# Mutating a nanobody against a Crossiella ketosteroid isomerase-like protein

The target was a ketosteroid isomerase-like protein from Crossiella.

Target sequence: MSETLTILDRFYAAELAYLSGATGFEPVAEFLDPEIVLHQAEGLPYGGQWRGPDGLARFMAEMARTWASFEILAQETLVDGDRVSVLSQVRARGRATGTELEFPILQLIRLRNGRLAEVRPFYWDTAAVAAACTGADR

Starting nanobody, numbered sequentially rather than by an antibody scheme: QVQLQESGGGLVQPGGSLRLSCAASGSNISFYAIGWYRQPPGKQREWVATILPDGSTNYADSVKGRFAISRDNAKNTVYLQMNDLKPEDTAVYYCNAVNYFTESWGQGTQVTVSS

Predicted starting complex, target first:
Amino acid sequence: MSETLTILDRFYAAELAYLSGATGFEPVAEFLDPEIVLHQAEGLPYGGQWRGPDGLARFMAEMARTWASFEILAQETLVDGDRVSVLSQVRARGRATGTELEFPILQLIRLRNGRLAEVRPFYWDTAAVAAACTGADR
Amino acid sequence: QVQLQESGGGLVQPGGSLRLSCAASGSNISFYAIGWYRQPPGKQREWVATILPDGSTNYADSVKGRFAISRDNAKNTVYLQMNDLKPEDTAVYYCNAVNYFTESWGQGTQVTVSS
Repeated sequence: MSETLTILDRFYAAELAYLSGATGFEPVAEFLDPEIVLHQAEGLPYGGQWRGPDGLARFMAEMARTWASFEILAQETLVDGDRVSVLSQVRARGRATGTELEFPILQLIRLRNGRLAEVRPFYWDTAAVAAACTGADR
Repeated sequence: QVQLQESGGGLVQPGGSLRLSCAASGSNISFYAIGWYRQPPGKQREWVATILPDGSTNYADSVKGRFAISRDNAKNTVYLQMNDLKPEDTAVYYCNAVNYFTESWGQGTQVTVSS
């Protein structure tokens, strides 16, 4: 397994430790470049740019407000040095609508000095996902 | 959403052992943080152990060295091996699964340690 894949696996584990209540956010932040930027799809309730470790913590809170459930079912990862693409299959249920759907998300991730520095997720069908979040067609 | 079913509880003498199982269905547990919690009679539910997707484990101080959590992804099952059991380990034991903003609990299995 590449060093980059190991870092990403540990980062995912740290996120789940945080979300399960086993830790605070600090172990997650150690995987993040201080200037990290997440470029989230604009049409979503949690869309736009989220900056820094504090920004990502706020982003995770907005996702928790948006989704009653959100789970990774499968992933395929390609790595070239510090660049990563992750295709995730997701099953989620909107809190406002109760709508459940499955959809892919492709994320482009760049690492810098062994830390996540840029993340750009692309949703296959943002209109369908936004409708499940808000109940409004966009 | 993942559905969880605990088993393996029972009555055991002090110093004995039990292995609890948490069988999952509806999703692949390899993407989940799986934890064991317990609720002793008349007390609040308390954390016991966690296994993370990367295989790392953590334990409450009261069970370190006596309990071991493990995962068999092929069987979609998590285990809690409990050794050198003490009366204070008497509780209903619950497994818990977290995958981002999805949290699921089993129904619990009773462990009774009596002399």

All structures and effects on binding were computed, not measured, and reflect a prediction model's assessment of the interface.

## Design 1: p.Thr102Ile

The binder's Thr102, in CDR3, lay against target Ser69 and hydrogen-bonded to the backbone of target Phe70. Predicted affinity fell, and the starting design was kept. Isoleucine still touched Ser69 but had no hydroxyl for the hydrogen bond, which probably explained the drop. A neighbouring backbone bond to Phe70 also shifted from binder Phe101 to Tyr100.

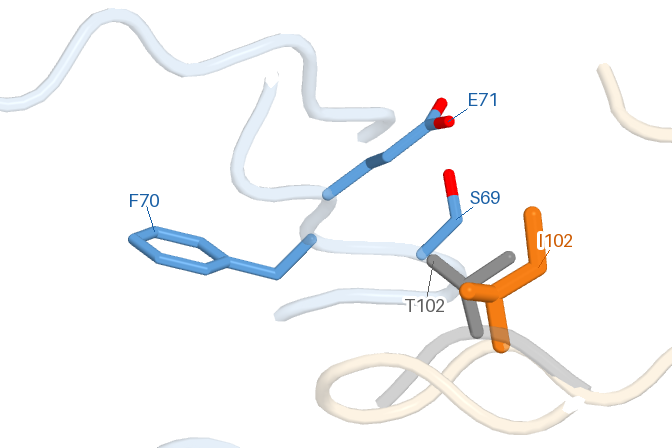
The p.Thr102Ile site, with the old side chain in gray, the new one in orange, and target Ser69, Phe70 and Glu71 in blue. Only one of the repeated predictions is pictured each time, with dashes for its possible hydrogen bonds; the text counts only contacts that most of the models share.

## Design 2: p.Tyr100Trp

Tyr100 in CDR3 sat among target Tyr12, Glu15, Leu16, Leu19, Phe70 and Ile72, hydrogen-bonding to Glu15. The mutant ranked higher and was carried forward. Tryptophan contacted Tyr12, Leu19, Phe70 and Ile72, while binder Thr102 gained contact with target Glu71. The larger ring probably suited this mostly hydrophobic pocket well enough to outweigh the lost hydrogen bond.

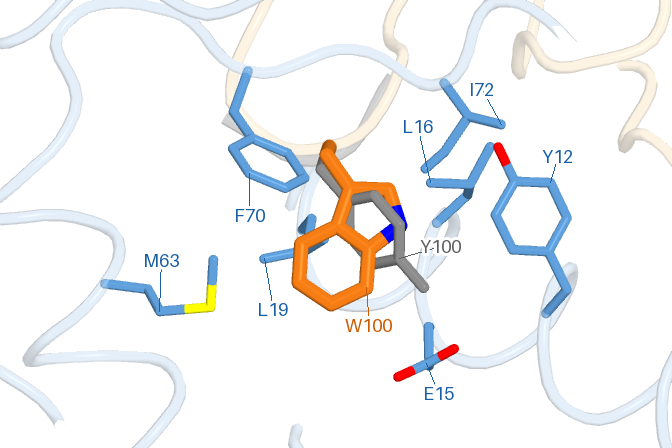
Mutation p.Tyr100Trp among target Tyr12, Glu15, Leu16, Leu19, Phe70 and Ile72.

## Design 3: p.Asn58Leu

Asn58 in CDR2 had no consistent contact with the target. Predicted affinity rose, and Leu58 joined Trp100 in the best design so far. Leucine only grazed target Ala17, Ala22 and Thr23. A nonpolar side chain may have suited these methyl-bearing residues, although such light contact was a thin explanation.

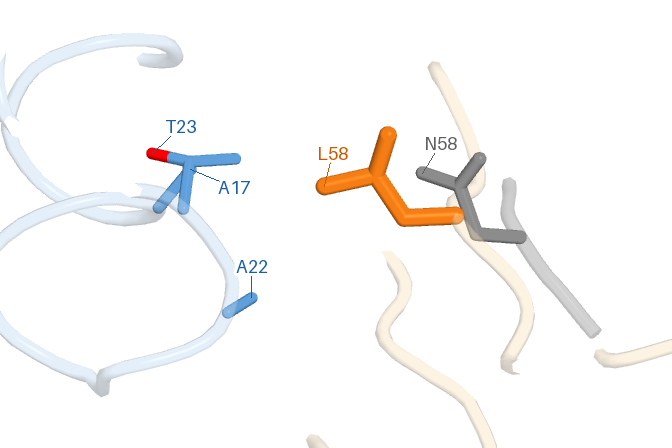
Mutation p.Asn58Leu with target Ala17, Ala22 and Thr23.

## Design 4: p.Asn99Val

Asn99 in CDR3 rested against target Glu71 and hydrogen-bonded to the backbone of target Ile72. This design ranked far lower and was dropped. Valine kept the Glu71 contact but could not make the bond. Binder Phe101 also lost its backbone bond to target Phe70, and binder Val98 left target Leu19, suggesting a disturbance across the loop.

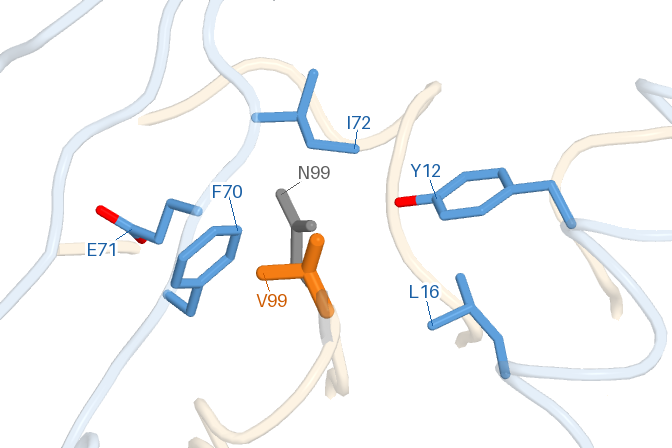
Mutation p.Asn99Val near target Phe70, Glu71 and Ile72.

## Design 5: p.Ala33Glu

Ala33 in CDR1 touched target Leu16. With glutamate, predicted affinity fell steeply, so alanine stayed. The binder could no longer be placed reliably on the target. A long, charged side chain was probably hard to accommodate where a methyl group had met a leucine.

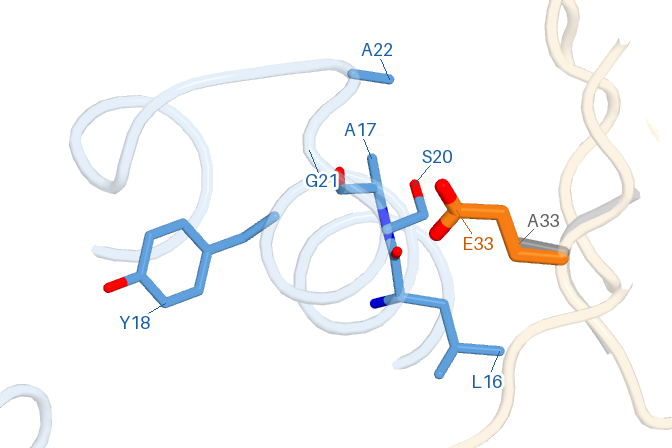
Mutation p.Ala33Glu overlaid on the earlier pose, near target Leu16, Ala17 and Ser20.

## Design 6: p.Asn99Gln

This mutation added a methylene to binder Asn99, the partner of target Glu71 and the Ile72 backbone. It ranked far below the best design so far and was discarded. Glutamine touched both residues and kept the hydrogen bond. However, binder Phe101 lost target Leu19 and its backbone bond to Phe70, while binder Pro53 lost target Ala13. The extra length apparently displaced the loop even though the amide was preserved.

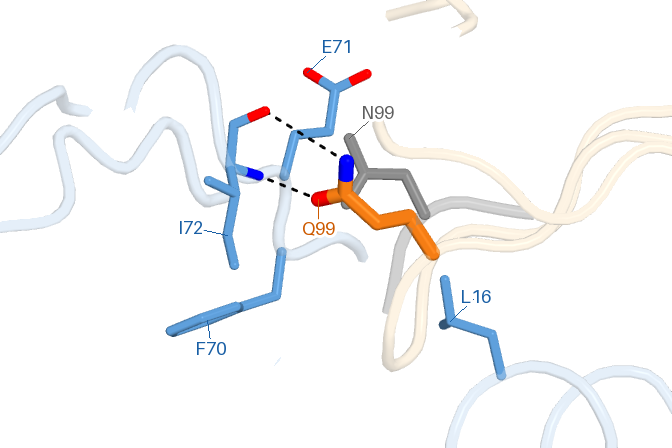
Mutation p.Asn99Gln with target Leu16, Phe70, Glu71 and Ile72.

## Design 7: p.Asn99Tyr

An aromatic ring replaced the small amide of binder Asn99 beside target Glu71 and Ile72. Predicted affinity fell sharply, and asparagine was retained. Tyrosine leaned on target Leu16 and Ile72 without the hydrogen bond, and binder Phe31 and Thr102 lost target Gln75 and Glu71, respectively. As with valine and glutamine, the backbone bond from binder Phe101 to target Phe70 disappeared, suggesting that asparagine helped align the loop with the target's strand.

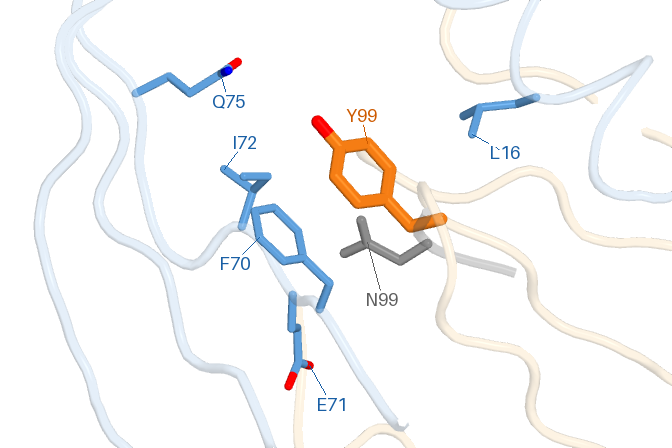
Mutation p.Asn99Tyr beside target Leu16, Glu71, Ile72 and Gln75.

## Design 8: p.Phe101Tyr

Phe101 in CDR3 nestled among target Leu19, Met63, Ala64 and Phe70, pairing backbones with Phe70. Predicted affinity was essentially unchanged, and the mutation was not kept. Tyrosine preserved those contacts and added a hydrogen bond to the backbone of target Met60, while binder Pro53 lost target Ala13. The new bond may only have repaid the cost of removing water from the hydroxyl.

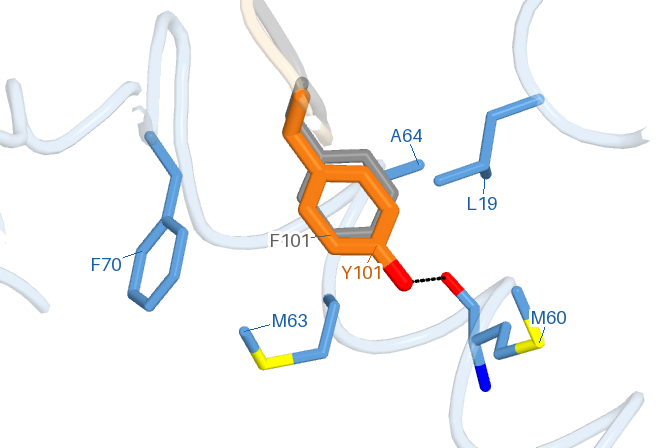
Mutation p.Phe101Tyr among target Leu19, Met60, Met63, Ala64 and Phe70.

## Design 9: p.Ser27Thr

In the best design so far, Ser27 of CDR1 only brushed target Glu71 and Arg91. The mutant ranked about level, so serine stayed. Threonine made faint contact with Glu71 alone, consistent with a peripheral position where an extra methyl mattered little.

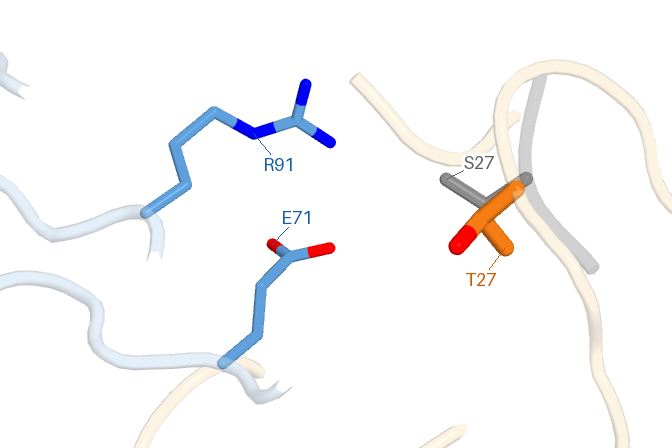
Mutation p.Ser27Thr with target Glu71 and Arg91.

## Design 10: p.Leu52Asn

Leu52 in CDR2 covered Ala13 and Ala17 on a target helix. Asparagine ranked much lower and was rejected. No dependable pose emerged, but a polar amide was probably a poor match for two alanine side chains, which could offer it no hydrogen bonds.

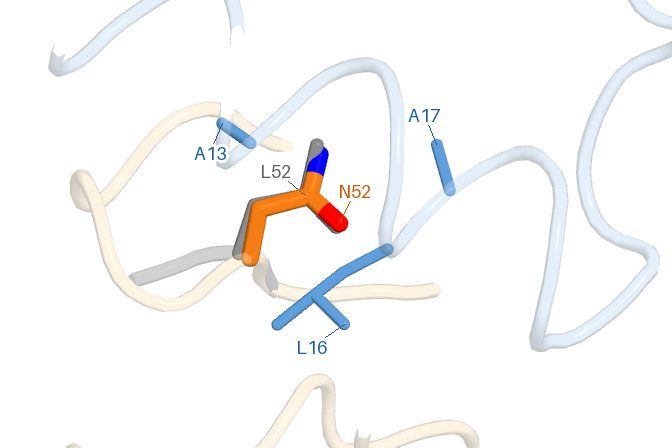
Mutation p.Leu52Asn overlaid on the earlier pose, with target Ala13, Leu16 and Ala17.

## Design 11: p.Phe31Met

Phe31 in CDR1 lay along the target strand from Ile72 to Gln75. Predicted affinity held roughly steady, and phenylalanine remained. Methionine kept Ile72 and Gln75 but exchanged Leu73 and Ala74 for target Tyr12, to which its backbone also hydrogen-bonded. Binder Asn99 gained packing against Ile72. A flexible hydrophobic side chain seemed able to stand in for the ring.

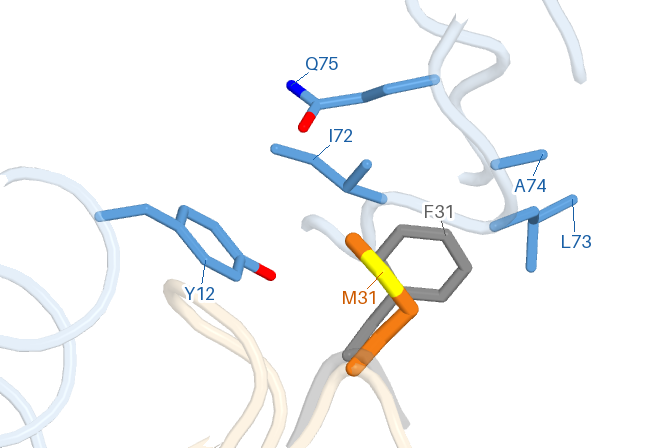
Mutation p.Phe31Met with target Tyr12 and Ile72 through Gln75.

## Design 12: p.Thr102Ile

This mutation recurred in the binder carrying Trp100 and Leu58, where Thr102 touched target Ser69 and Glu71 and bonded to the Phe70 backbone. Predicted affinity fell heavily, and threonine stayed. This time the modelled complex was too uncertain to interpret. Loss of the hydroxyl was again the likely cause, although the contacts did not explain the larger penalty.

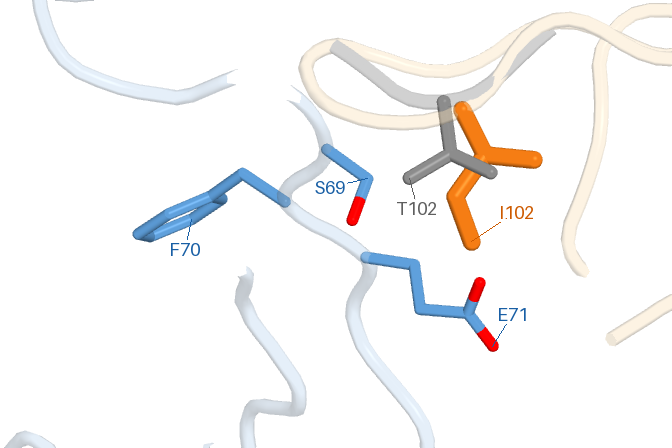
Mutation p.Thr102Ile overlaid on the earlier pose, beside target Ser69, Phe70 and Glu71.

## Design 13: p.Pro53Arg

Pro53 in CDR2 sat against target Ala13 and Leu16. The arginine design ranked far lower and was set aside. Its placement on the target was uncertain. Arginine may have crowded the nonpolar helix face, and removing proline may also have loosened the loop.

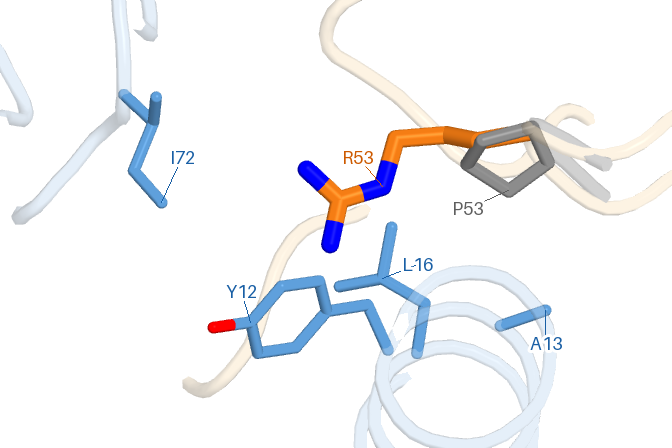
Mutation p.Pro53Arg overlaid on the earlier pose, near target Tyr12, Ala13 and Leu16.

## Design 14: p.Thr50Pro

Thr50 in CDR2 made only glancing contact with target Ala22. A large fall in predicted affinity left the best design so far unchanged. There was no trustworthy pose, and so slight a contact could hardly explain the result. Proline, which lacks a backbone NH, may have disrupted the nanobody's own strand.

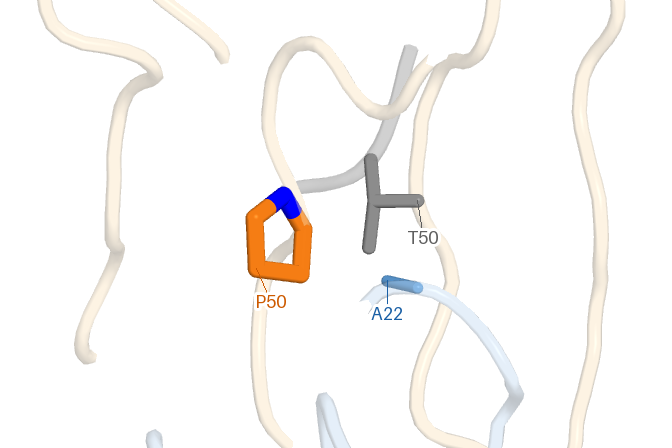
Mutation p.Thr50Pro with target Ala22.

## Design 15: p.Phe101Leu

Leucine replaced the ring of binder Phe101, which met target Leu19, Met63, Ala64 and Phe70. The design ranked much lower and was not carried forward. No reliable arrangement of the complex was found. Since tyrosine had been tolerated, this pocket probably needed the size and flatness of an aromatic ring as well as hydrophobicity.

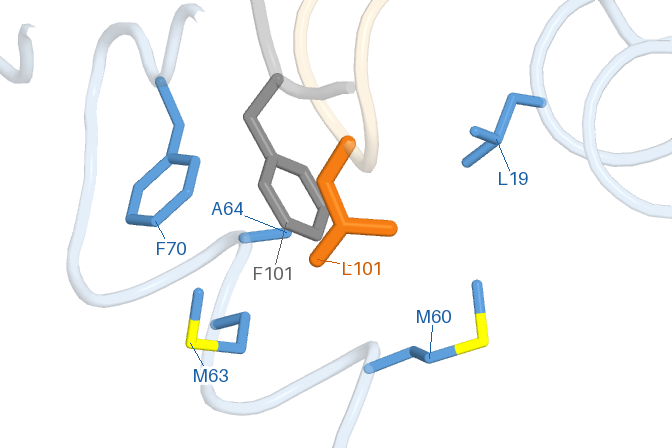
Mutation p.Phe101Leu overlaid on the earlier pose, among target Leu19, Met63, Ala64 and Phe70.

## Design 16: p.Leu58Gln

Binder Leu58 lightly touched target Ala17, Ala22 and Thr23. Predicted affinity fell with glutamine, so leucine was kept. Glutamine still skimmed Ala22 and Thr23, and binder Asn99 gained a hydrogen bond to target Tyr12. In the binder's framework, however, Tyr37 lost its bond to the backbone of target Ser20, and Trp47 lost target Ala22. Leucine had outranked both amides, perhaps because a nonpolar residue helped seat the neighbouring framework.

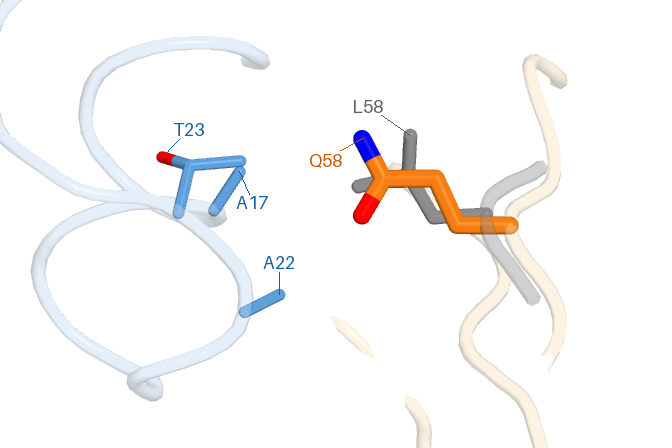
Mutation p.Leu58Gln with target Ala17, Ala22 and Thr23.

## What this target wants from a binder

The best design overall carried p.Asn58Leu/p.Tyr100Trp and ranked far higher than the start, with a confidently predicted interface.

Final sequence: QVQLQESGGGLVQPGGSLRLSCAASGSNISFYAIGWYRQPPGKQREWVATILPDGSTLYADSVKGRFAISRDNAKNTVYLQMNDLKPEDTAVYYCNAVNWFTESWGQGTQVTVSS

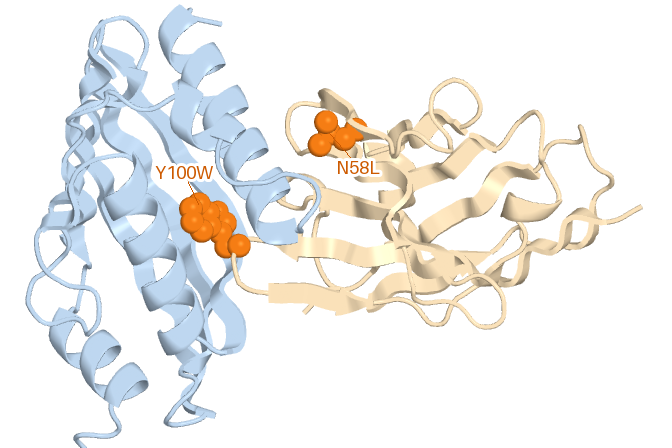
The final complex, with the target in pale blue, the binder in pale orange and the mutated side chains as orange spheres.

The predictions favored a CDR3 that combined aromatic packing with hydrogen bonds to the backbone of target Phe70 and Ile72. Binder position 100 did better with tryptophan than tyrosine, and position 101 accepted phenylalanine or tyrosine but not leucine. The short polar side chains of Asn99 and Thr102 outranked every replacement tried.

Against the target helix bearing Ala13, Leu16 and Ala17, the predictions favored the binder's nonpolar Ala33, Leu52 and Pro53, with Leu58 at the edge. Binder position 27 tolerated threonine and position 31 methionine, without gain. The changes to avoid were charged or polar replacements facing that helix, proline at position 50, and mutations that disturbed the hydrogen bonds between CDR3 and the target's strand.